Student: The target is a bacterial nucleoside-triphosphatase, and this site mixes exposed aromatic and aliphatic side chains with charged groups. How can a binder cover the greasy surface while satisfying the polar atoms around it?

Target sequence: MRKITYLTTNSDKVREAQRFFGEKLGIDIEMMNPNFDLIEIQAKTCAELVAFTVKYAANKIGKPVVKSDAGFYIDALGGLPGPYSAYFDKQIGVDKFLELFRNEKNRKAHIEHCWAYCEPGGEPQVFSGGCTGTIALKSSGKSSRWLDKFFIPDGETETISEIRDKNYEKSNVFWGDAKEQPAKWIAEN

Starting minibinder, 89 residues: SYKLNKQAQAVVDFFENSENFMIFMAKFVKSEGKTKDEFREMLRDLIRAVINENGYTNKISDEDFDEIMRRLEAYEKRILKEHVGIDFD

Backbone model:
């Protein structure tokens, strides 16, 4: 049975990945802590981070590697918090963030969910999903996720949280299908 | 003076190349009336997040971390003074 190492400490993510890889392709997913000695990278995007990390890790351990990450990118802040959004939520919170952002003219932002796969000695394959949108003036909806309460996807009039309250499946579309793509790519290559 | 290793220097460079974000953080400090100690704790947590996400945890000693804090405090102090008129001296 072919094995792929998933760089995560989240066992729920591993169980979900085993469903996509194990049930459909006969690939076993092995969890590994992503604490590697990374030199010379300061990623501002989750795509950059996961691509570098899987290439480095695959070469170091001699095994195929996957990694995932998510990011929230605010144009007026130079694309930050990026992959560091959980910290930003923890320190500032929704209400204070929107208060400070109230008068910002450039309210453009985007969300991204990334996966990367790399074989030892190879180049990383990167899969991204997400959408562009705007930061609302007020928080809305019942979601516990910070950005869901104020991010309005382009083409919508409601926040992700409000959309989720009315149509759970639609609210997931805005993150894309990046988590399914590595298995599809491996099956085709 | 203290010489940072490559990983610690990369952390300093990351924040110094993120000026719009640091200005936003300065406005947050002003709006909340943060004390110097509260500001330093917030900065420590942010630096830890960057270190962890980039996999530098095993390369940055406690002494390196303290020097990162000293360098970024000086940078943030300049931004606080220049953009929000705050001096923690």
């Amino acid at each position: 049975m072919r094995k792929i190492t998933y760089l995560t400490t989240n066992s729920d993510k591993v169980r979900e990945a085993q469903r996509f890889f194990g049930e459909k392709l006969g690939i076993d997913i092995e969890m590994m802590n992503p604490n590697f000695d990374l030199i010379e990278i300061q990623a501002k995007t989750c795509a950059e981070l996961v691509a570098f990390t899987v290439k480095y890790a695959a070469n170091k351990i001699g095994k195929p590697v996957v990694k995932s990450d998510a990011g929230f990118y605010i144009d007026a802040l130079g694309g930050l918090p990026g992959p560091y959004s959980a910290y930003f939520d923890k320190q500032i919170g929704v209400d204070k963030f929107l208060e400070l952002f109230r008068n910002e003219k450039n309210r453009k932002a985007h969300i991204e969910h990334c996966w990367a796969y790399c074989e030892p000695g190879g180049e990383p394959q990167v899969f991204s999903g997400g959408c562009t949108g705007t930061i609302a003036l007020k928080s809305s909806g019942k979601s516990s996720r910070w950005l869901d309460k104020f991010f309005i996807p382009d083409g919508e009039t409601e926040t992700i949280s409000e959309i989720r309250d009315k149509n759970y499946e639609k609210s997931n579309v805005f993150w894309g299908d990046a988590k399914e793509q590595p298995a599809k790519w491996i099956a085709e290559n | 003076s203290y010489k940072l290793n490559k990983q610690a220097q990369a952390v300093v460079d990351f924040f110094e190349n993120s000026e719009n974000f640091m200005i936003f953080m300065a406005k947050f400090v002003k709006s909340e009336g943060k004390t110097k100690d509260e500001f330093r704790e917030m900065l420590r947590d942010l630096i830890r997040a960057v270190i962890n996400e980039n996999g530098y945890t095993n390369k940055i000693s406690d002494e390196d971390f303290d020097e990162i804090m000293r360098r970024l405090e000086a940078y943030e102090k300049r931004i606080l003074k220049e953009h929000v008129g705050i001096d923690f001296d």

Tutor: We can compare each design with the parent sequence, meaning the best so far. All structures and binding outcomes here are computed predictions, not laboratory measurements.

Student: Does mutating the binder's Arg-free position Asn20 to Arg, and Glu53 to Lys, strengthen its hold?

Tutor: Yes, predicted binding strengthens greatly, and this becomes the parent sequence. On helix 3, Glu53 puts a negative charge near target Asp69. Lysine replaces that repulsion with a salt bridge and hydrogen-bonds to the backbone of target Pro83. On helix 2, Arg20 keeps target Leu77 and adds Ala76. The charge reversal is the likelier cause, though it is not isolated.

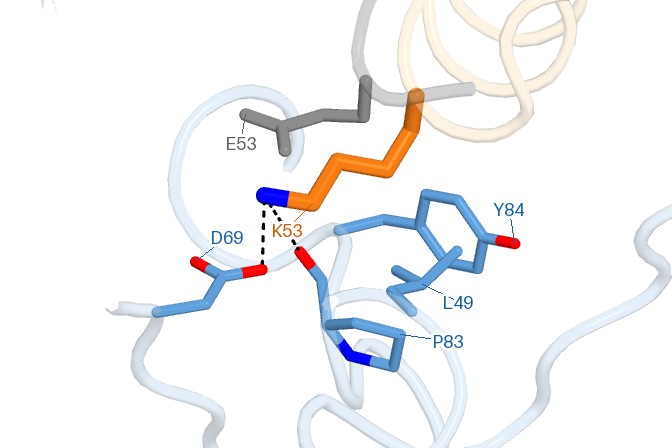
Glu53 to Lys, with the old side chain gray, the new one orange, and target Leu49, Asp69, Pro83 and Tyr84 blue. Here and below, any dashes link polar atoms that lie close in one sampled model; a bond that most other predictions lack is treated as absent in the text.

Student: How does binding shift, if at all, with Gln7 to Glu, Phe28 to Glu and Asn52 to Phe?

Tutor: It shifts sharply downward in the prediction. Phe28 on helix 2 covers target Gln91, Ile92, Lys96 and Leu100, while glutamate keeps only Leu100. Positions 7 and 52 hardly engage the target, so trading a ring for a charge on this largely greasy patch probably explains most.

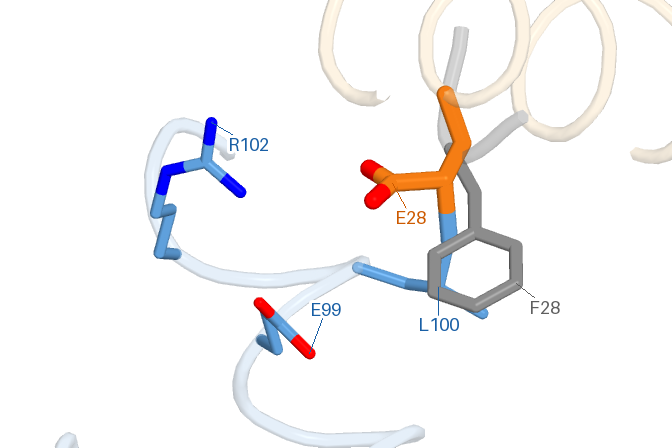
Phe28 to Glu near target Glu99, Leu100 and Arg102, with the old binder laid onto the new pose.

Student: Does the design with Phe28 to Leu, Glu32 to Arg and Met42 to Ile bind more tightly than the parent sequence?

Tutor: No, it is predicted to bind far less tightly. Leucine retains most of the ring's contacts, but Arg32, a turn further along, forfeits the salt bridge to target Lys96, and Ile42 has no steady contact. The lost charge pair and smaller side chain at 28 may both matter.

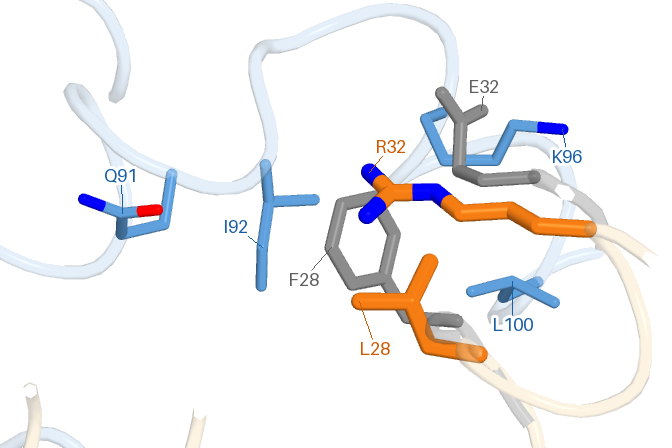
Phe28 to Leu and Glu32 to Arg beside target Gln91, Ile92, Lys96 and Leu100.

Student: Would you expect Ala49 to Glu, Asn52 to Glu and Tyr56 to Phe to improve, impair or maintain binding?

Tutor: They likely improve it, and all three carry forward. Ala49 on helix 3 rests against target Tyr87, whereas the longer glutamate lies along Tyr84 and Ala86 and hydrogen-bonds to the target backbone at Ser85 and Ala86. Loop residue Phe56 gives up a hydrogen bond to target Ile41 but spreads across Leu38 through Ile41. Either could help; Glu52 makes no lasting contact.

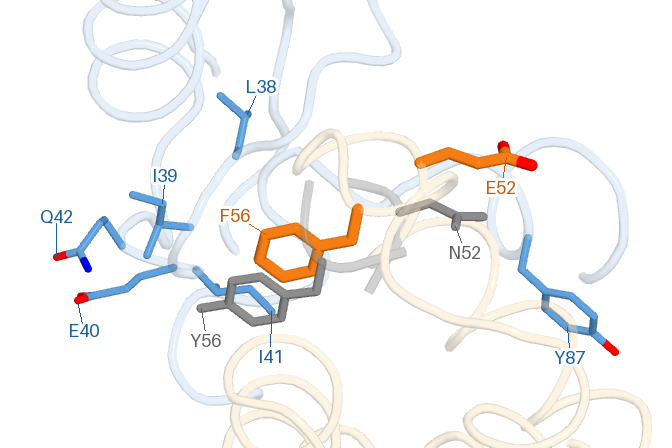
Tyr56 to Phe and Asn52 to Glu with target Leu38 through Gln42 and Tyr87.

Student: Is the design with Phe24 to Trp, Phe28 to Met and Gly55 to Asn predicted to bind more strongly?

Tutor: No, it appears to bind much more weakly. Trp24 on helix 2 adds target Phe101, and Asn55 gains loop contacts, but Met28 loses target Tyr87 and Lys96. Extra contacts elsewhere may not compensate for that missing ring.

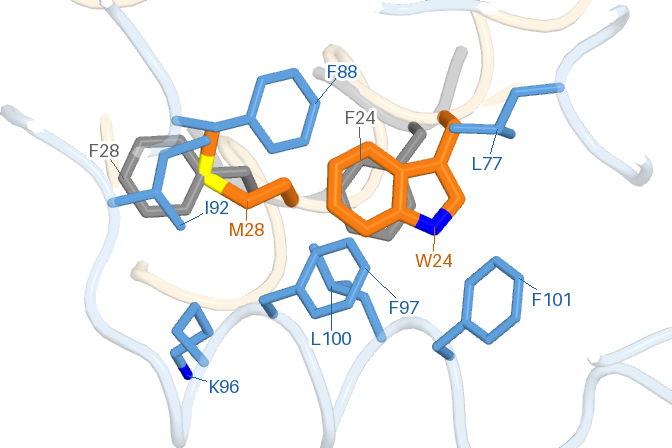
Phe24 to Trp and Phe28 to Met among target Leu77, Phe88, Ile92, Leu100 and Phe101.

Student: Is binding gained or reduced with Arg20 to Leu and Lys53 to Glu?

Tutor: Predicted binding is reduced. Leu20 still meets target Leu77, but Glu53 loses the bond to target Pro83 and again faces Asp69 with a like charge. That supports a preference for lysine here.

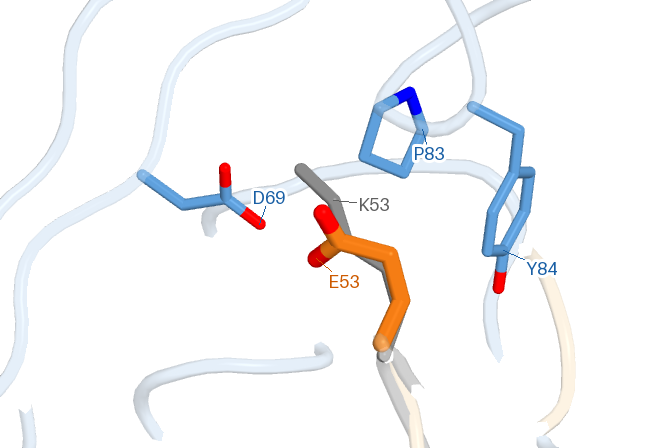
Lys53 to Glu beside target Asp69, Pro83 and Tyr84.

Student: Do Phe28 to Tyr and Phe39 to Met strengthen the hold?

Tutor: No, modelled binding gets weaker. Tyr28 gains a hydrogen bond to the backbone of target Gly93 but leaves Tyr87. Position 39 on helix 3 has no steady target contact either way, so any effect there may come through the binder's own packing.

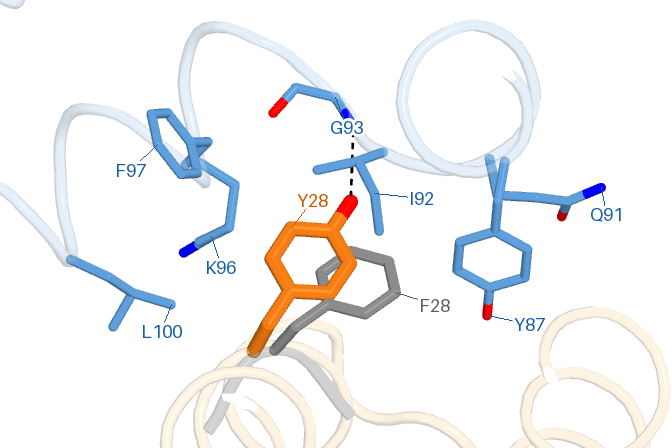
Phe28 to Tyr near target Tyr87, Ile92, Gly93, Lys96 and Leu100.

Student: How does binding shift, if at all, when Phe28 to Tyr comes with Lys34 to Phe?

Tutor: It shifts upward in the prediction, giving a new parent sequence. Here Tyr28 keeps target Tyr87, Ile92, Lys96 and Leu100, and binder Ser31 gains a hydrogen bond to that lysine. Loop position 34 only grazes target Tyr87 before and after. The accompanying mutation seems to matter, so tyrosine alone cannot take the credit.

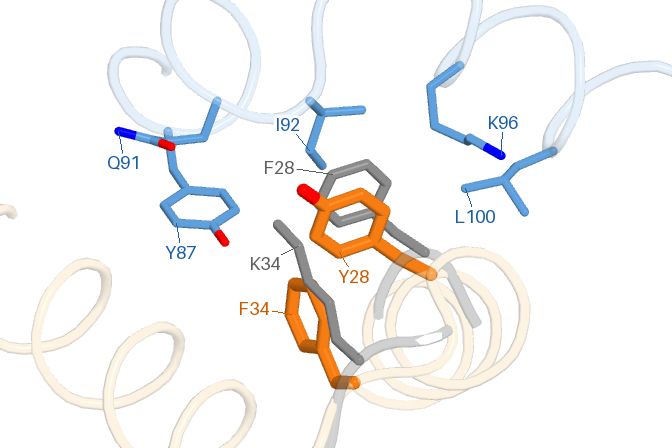
Phe28 to Tyr and Lys34 to Phe with target Tyr87, Ile92, Lys96 and Leu100.

Student: Is binding tighter with Ser31 to Asp, Val50 to Ala and Lys53 to Arg?

Tutor: No, it is computed to be far looser. All three positions disengage: 31 from target Lys96, 50 from target Tyr84, and 53 from every partner, including target Asp69. Keeping a positive charge does not preserve the salt bridge in this combination.

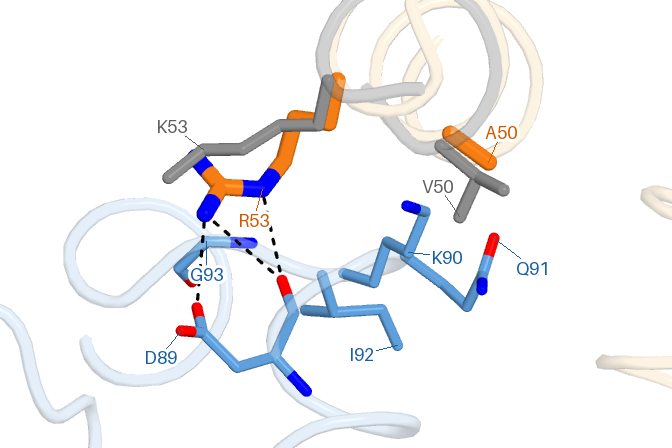
Lys53 to Arg and Val50 to Ala with target Asp89 through Gly93, the old binder laid onto the new pose.

Student: What is your estimate for Phe21 to Arg and Lys59 to Arg?

Tutor: They likely impair binding. Phe21 on helix 2 sits against target Leu80 and Phe88; arginine loses the latter and bonds to the backbone of target Pro81. Loop residue Arg59 adds a salt bridge to target Asp37. These polar gains apparently fail to repay the lost aromatic packing.

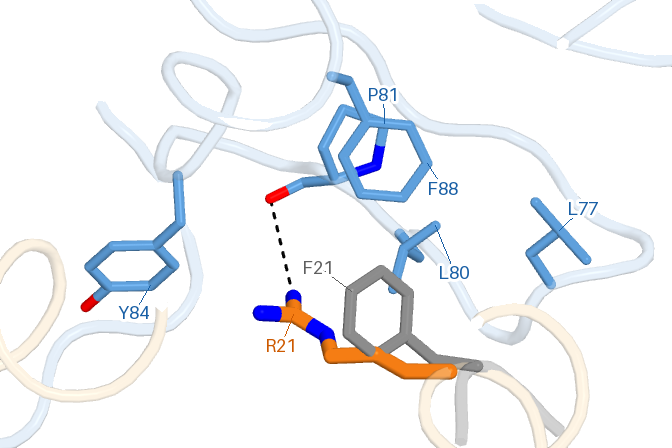
Phe21 to Arg among target Leu80, Pro81, Tyr84 and Phe88.

Student: Is stronger binding predicted for Met25 to Gln and Leu46 to Asp?

Tutor: No, it appears far weaker, and the binder cannot be placed reliably. In the parent sequence, Met25 on helix 2 covers target Tyr87, Phe88 and Ile92, and Leu46 on helix 3 also meets that tyrosine. Making both polar plausibly dismantles a hydrophobic centre of the interface.

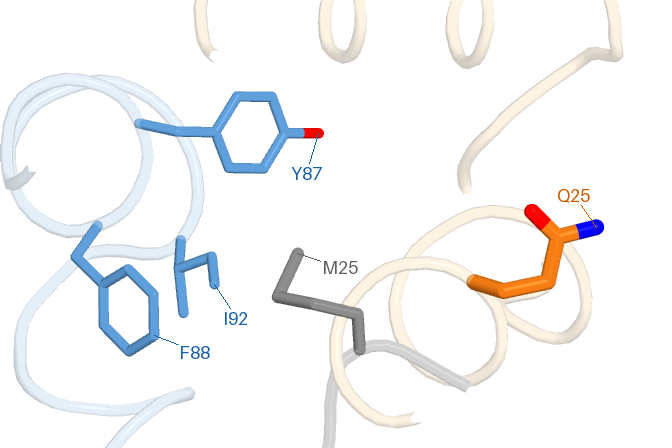
Met25 to Gln, laid onto the earlier design's pose, with target Tyr87, Phe88 and Ile92.

Student: Is binding gained or reduced with Arg20 to Tyr, Tyr28 to Arg and Asn54 to Tyr?

Tutor: It is greatly reduced in the prediction, with no trustworthy pose from which to read new contacts. The design removes the ring at 28 and the compact Asn54 on helix 3, which touches target Ile41 and hydrogen-bonds to Tyr84. Either loss could contribute.

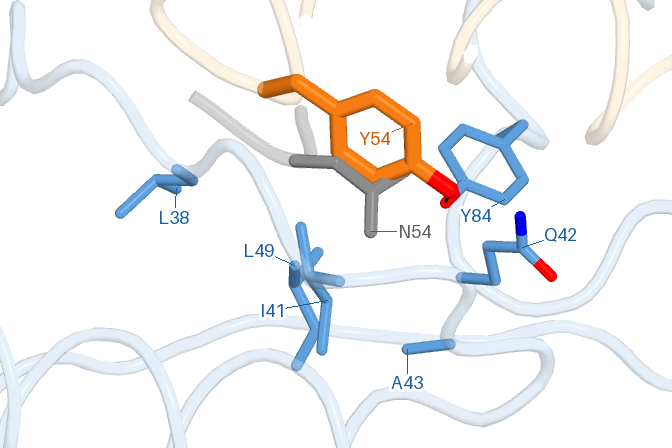
Asn54 to Tyr near target Ile41, Gln42, Ala43 and Tyr84.

Student: Do Phe34 to Met and Met42 to Gln strengthen binding?

Tutor: No, predicted binding weakens. Gln42 on helix 3 stays against target Tyr87 and adds a hydrogen bond, while position 34 loses its glancing contact. One bond may not repay the cost of taking an amide out of water.

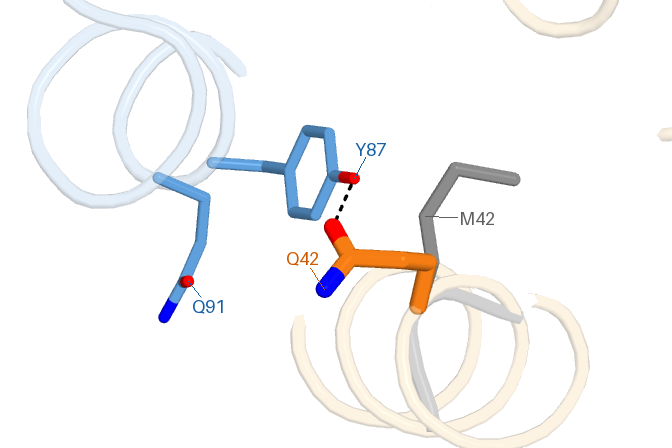
Met42 to Gln beside target Tyr87 and Gln91.

Student: Does binding shift with Lys27 to Glu, Asp45 to Arg and Glu49 to Gln?

Tutor: It shifts downward, as computed. On helix 3, Arg45 adds a hydrogen bond to target Gln91, and Gln49 still bonds to the target backbone. Position 27 remains peripheral. The contacts do not explain the decline.

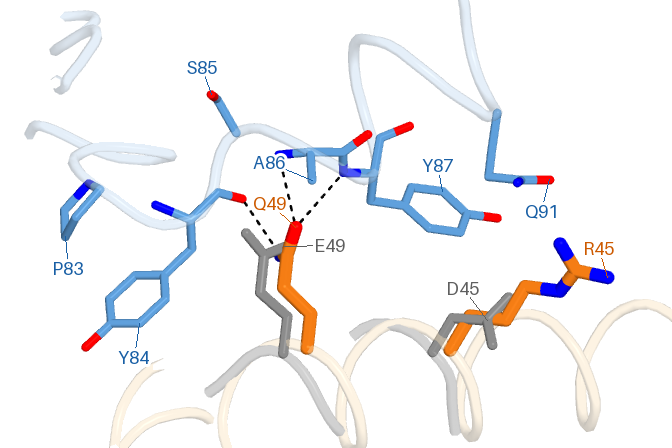
Glu49 to Gln and Asp45 to Arg with target Pro83 through Tyr87 and Gln91.

Student: Does the design with Ser18 to Pro and Arg20 to Tyr bind more tightly?

Tutor: No, it is expected to bind much less tightly. Tyr20 keeps target Leu77, and Pro18 meets target Gly78 where serine brushed Leu80, so the contacts offer little explanation. Proline might strain the loop leading into helix 2.

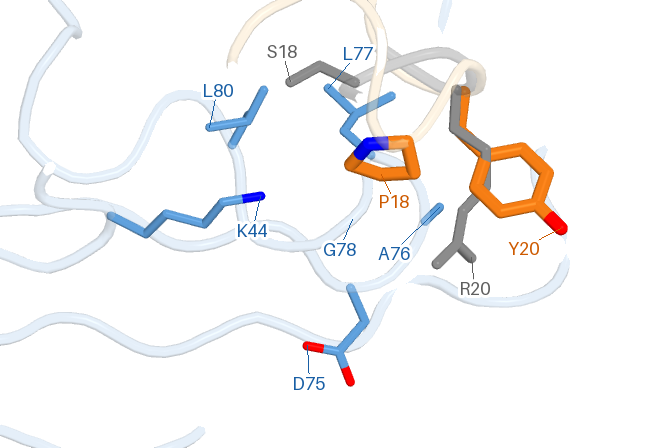
Arg20 to Tyr and Ser18 to Pro near target Leu77, Gly78 and Leu80.

Student: Would Tyr28 to Trp and Leu46 to Gln improve, impair or maintain binding?

Tutor: They likely impair it. Trp28 adds target Gln91 and Gln46 keeps target Tyr87, but binder Met25 loses target Tyr87 and Ile92, and binder Glu32 loses its salt bridge. The bulkier ring may displace its neighbours, or glutamine may suit the patch poorly.

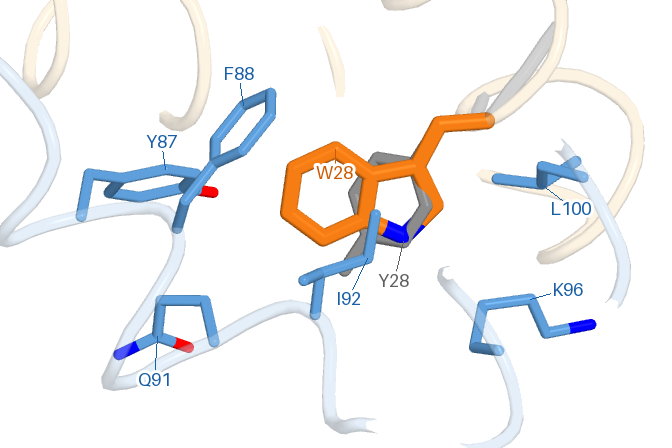
Tyr28 to Trp among target Tyr87, Gln91, Ile92, Lys96 and Leu100.

Student: Are Arg20 to Glu, Ile68 to Val and Leu80 to Met, all in the binder, predicted to strengthen binding?

Tutor: No, it appears comparable, and the parent sequence stays. Glu20 still touches target Leu77, and the two helix 4 positions make no steady target contact. Charge at 20 seems unimportant, which points again to Lys53 for the first design's gain.

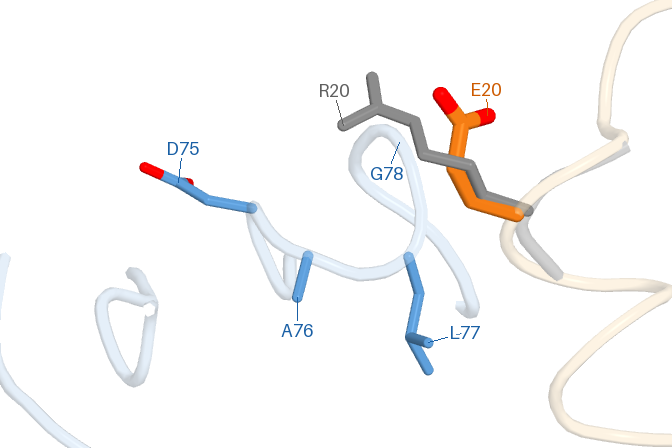
Arg20 to Glu beside target Asp75 through Gly78.

Student: Is binding gained or reduced with Glu32 to Asp, Phe56 to Trp and Lys59 to His?

Tutor: Predicted binding is greatly reduced. Asp32 loses the salt bridge to target Lys96, perhaps because it is shorter. Trp56 and His59 hydrogen-bond to target Leu38 and Asp37 respectively, but helix 2 loses contacts with target Tyr87 and Phe88. The loop's gains may come at the centre's expense.

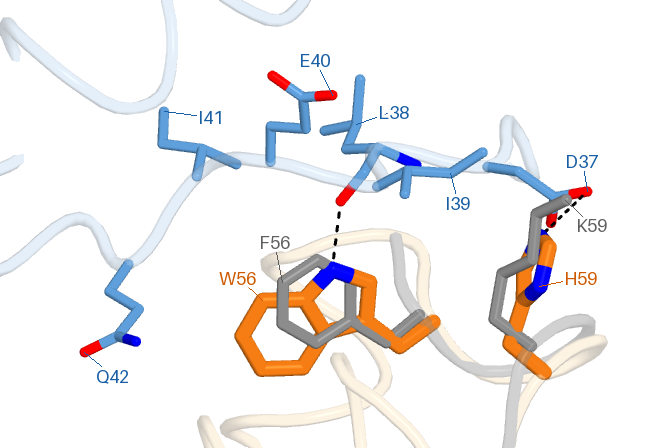
Phe56 to Trp and Lys59 to His along target Asp37 through Gln42.

Student: Which design is best overall?

Tutor: The one carrying Asn20 to Arg, Phe28 to Tyr, Lys34 to Phe, Ala49 to Glu, Asn52 to Glu, Glu53 to Lys and Tyr56 to Phe. It is predicted to bind far better than the start, with a confidently modelled interface.

Final sequence: SYKLNKQAQAVVDFFENSERFMIFMAKYVKSEGFTKDEFREMLRDLIREVIEKNGFTNKISDEDFDEIMRRLEAYEKRILKEHVGIDFD

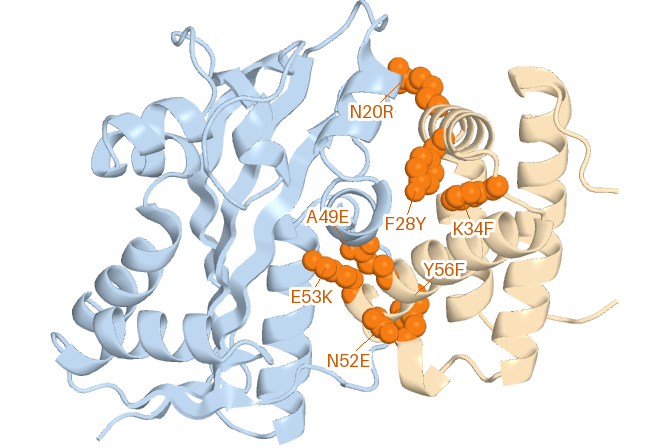
The final complex, with the target pale blue, the binder pale orange, and side chains that differ from the start as orange spheres.

Student: What does this target want from a binder?

Tutor: The mutations come in groups, so individual roles are inferred. The predictions favor a hydrophobic face on helix 2: Phe21, Phe24, Met25 and Phe or Tyr at 28, covering the target around Tyr87, Phe88, Ile92 and Leu100. Nonpolar Met42 and Leu46 on helix 3 complete the packing against target Tyr87.

Around that centre, they favor polar groups with suitable charge and reach: Lys53 for target Asp69, Ser31 and Glu32 for target Lys96, Glu49 for the target backbone at Ser85 and Ala86, and Asn54, alongside Val50, for target Tyr84. Position 20 seems to tolerate either charge.

They disfavor polar or charged replacements in the hydrophobic centre, like charges facing target Asp69 or Lys96, and bulkier side chains whose new contacts come at the cost of central packing.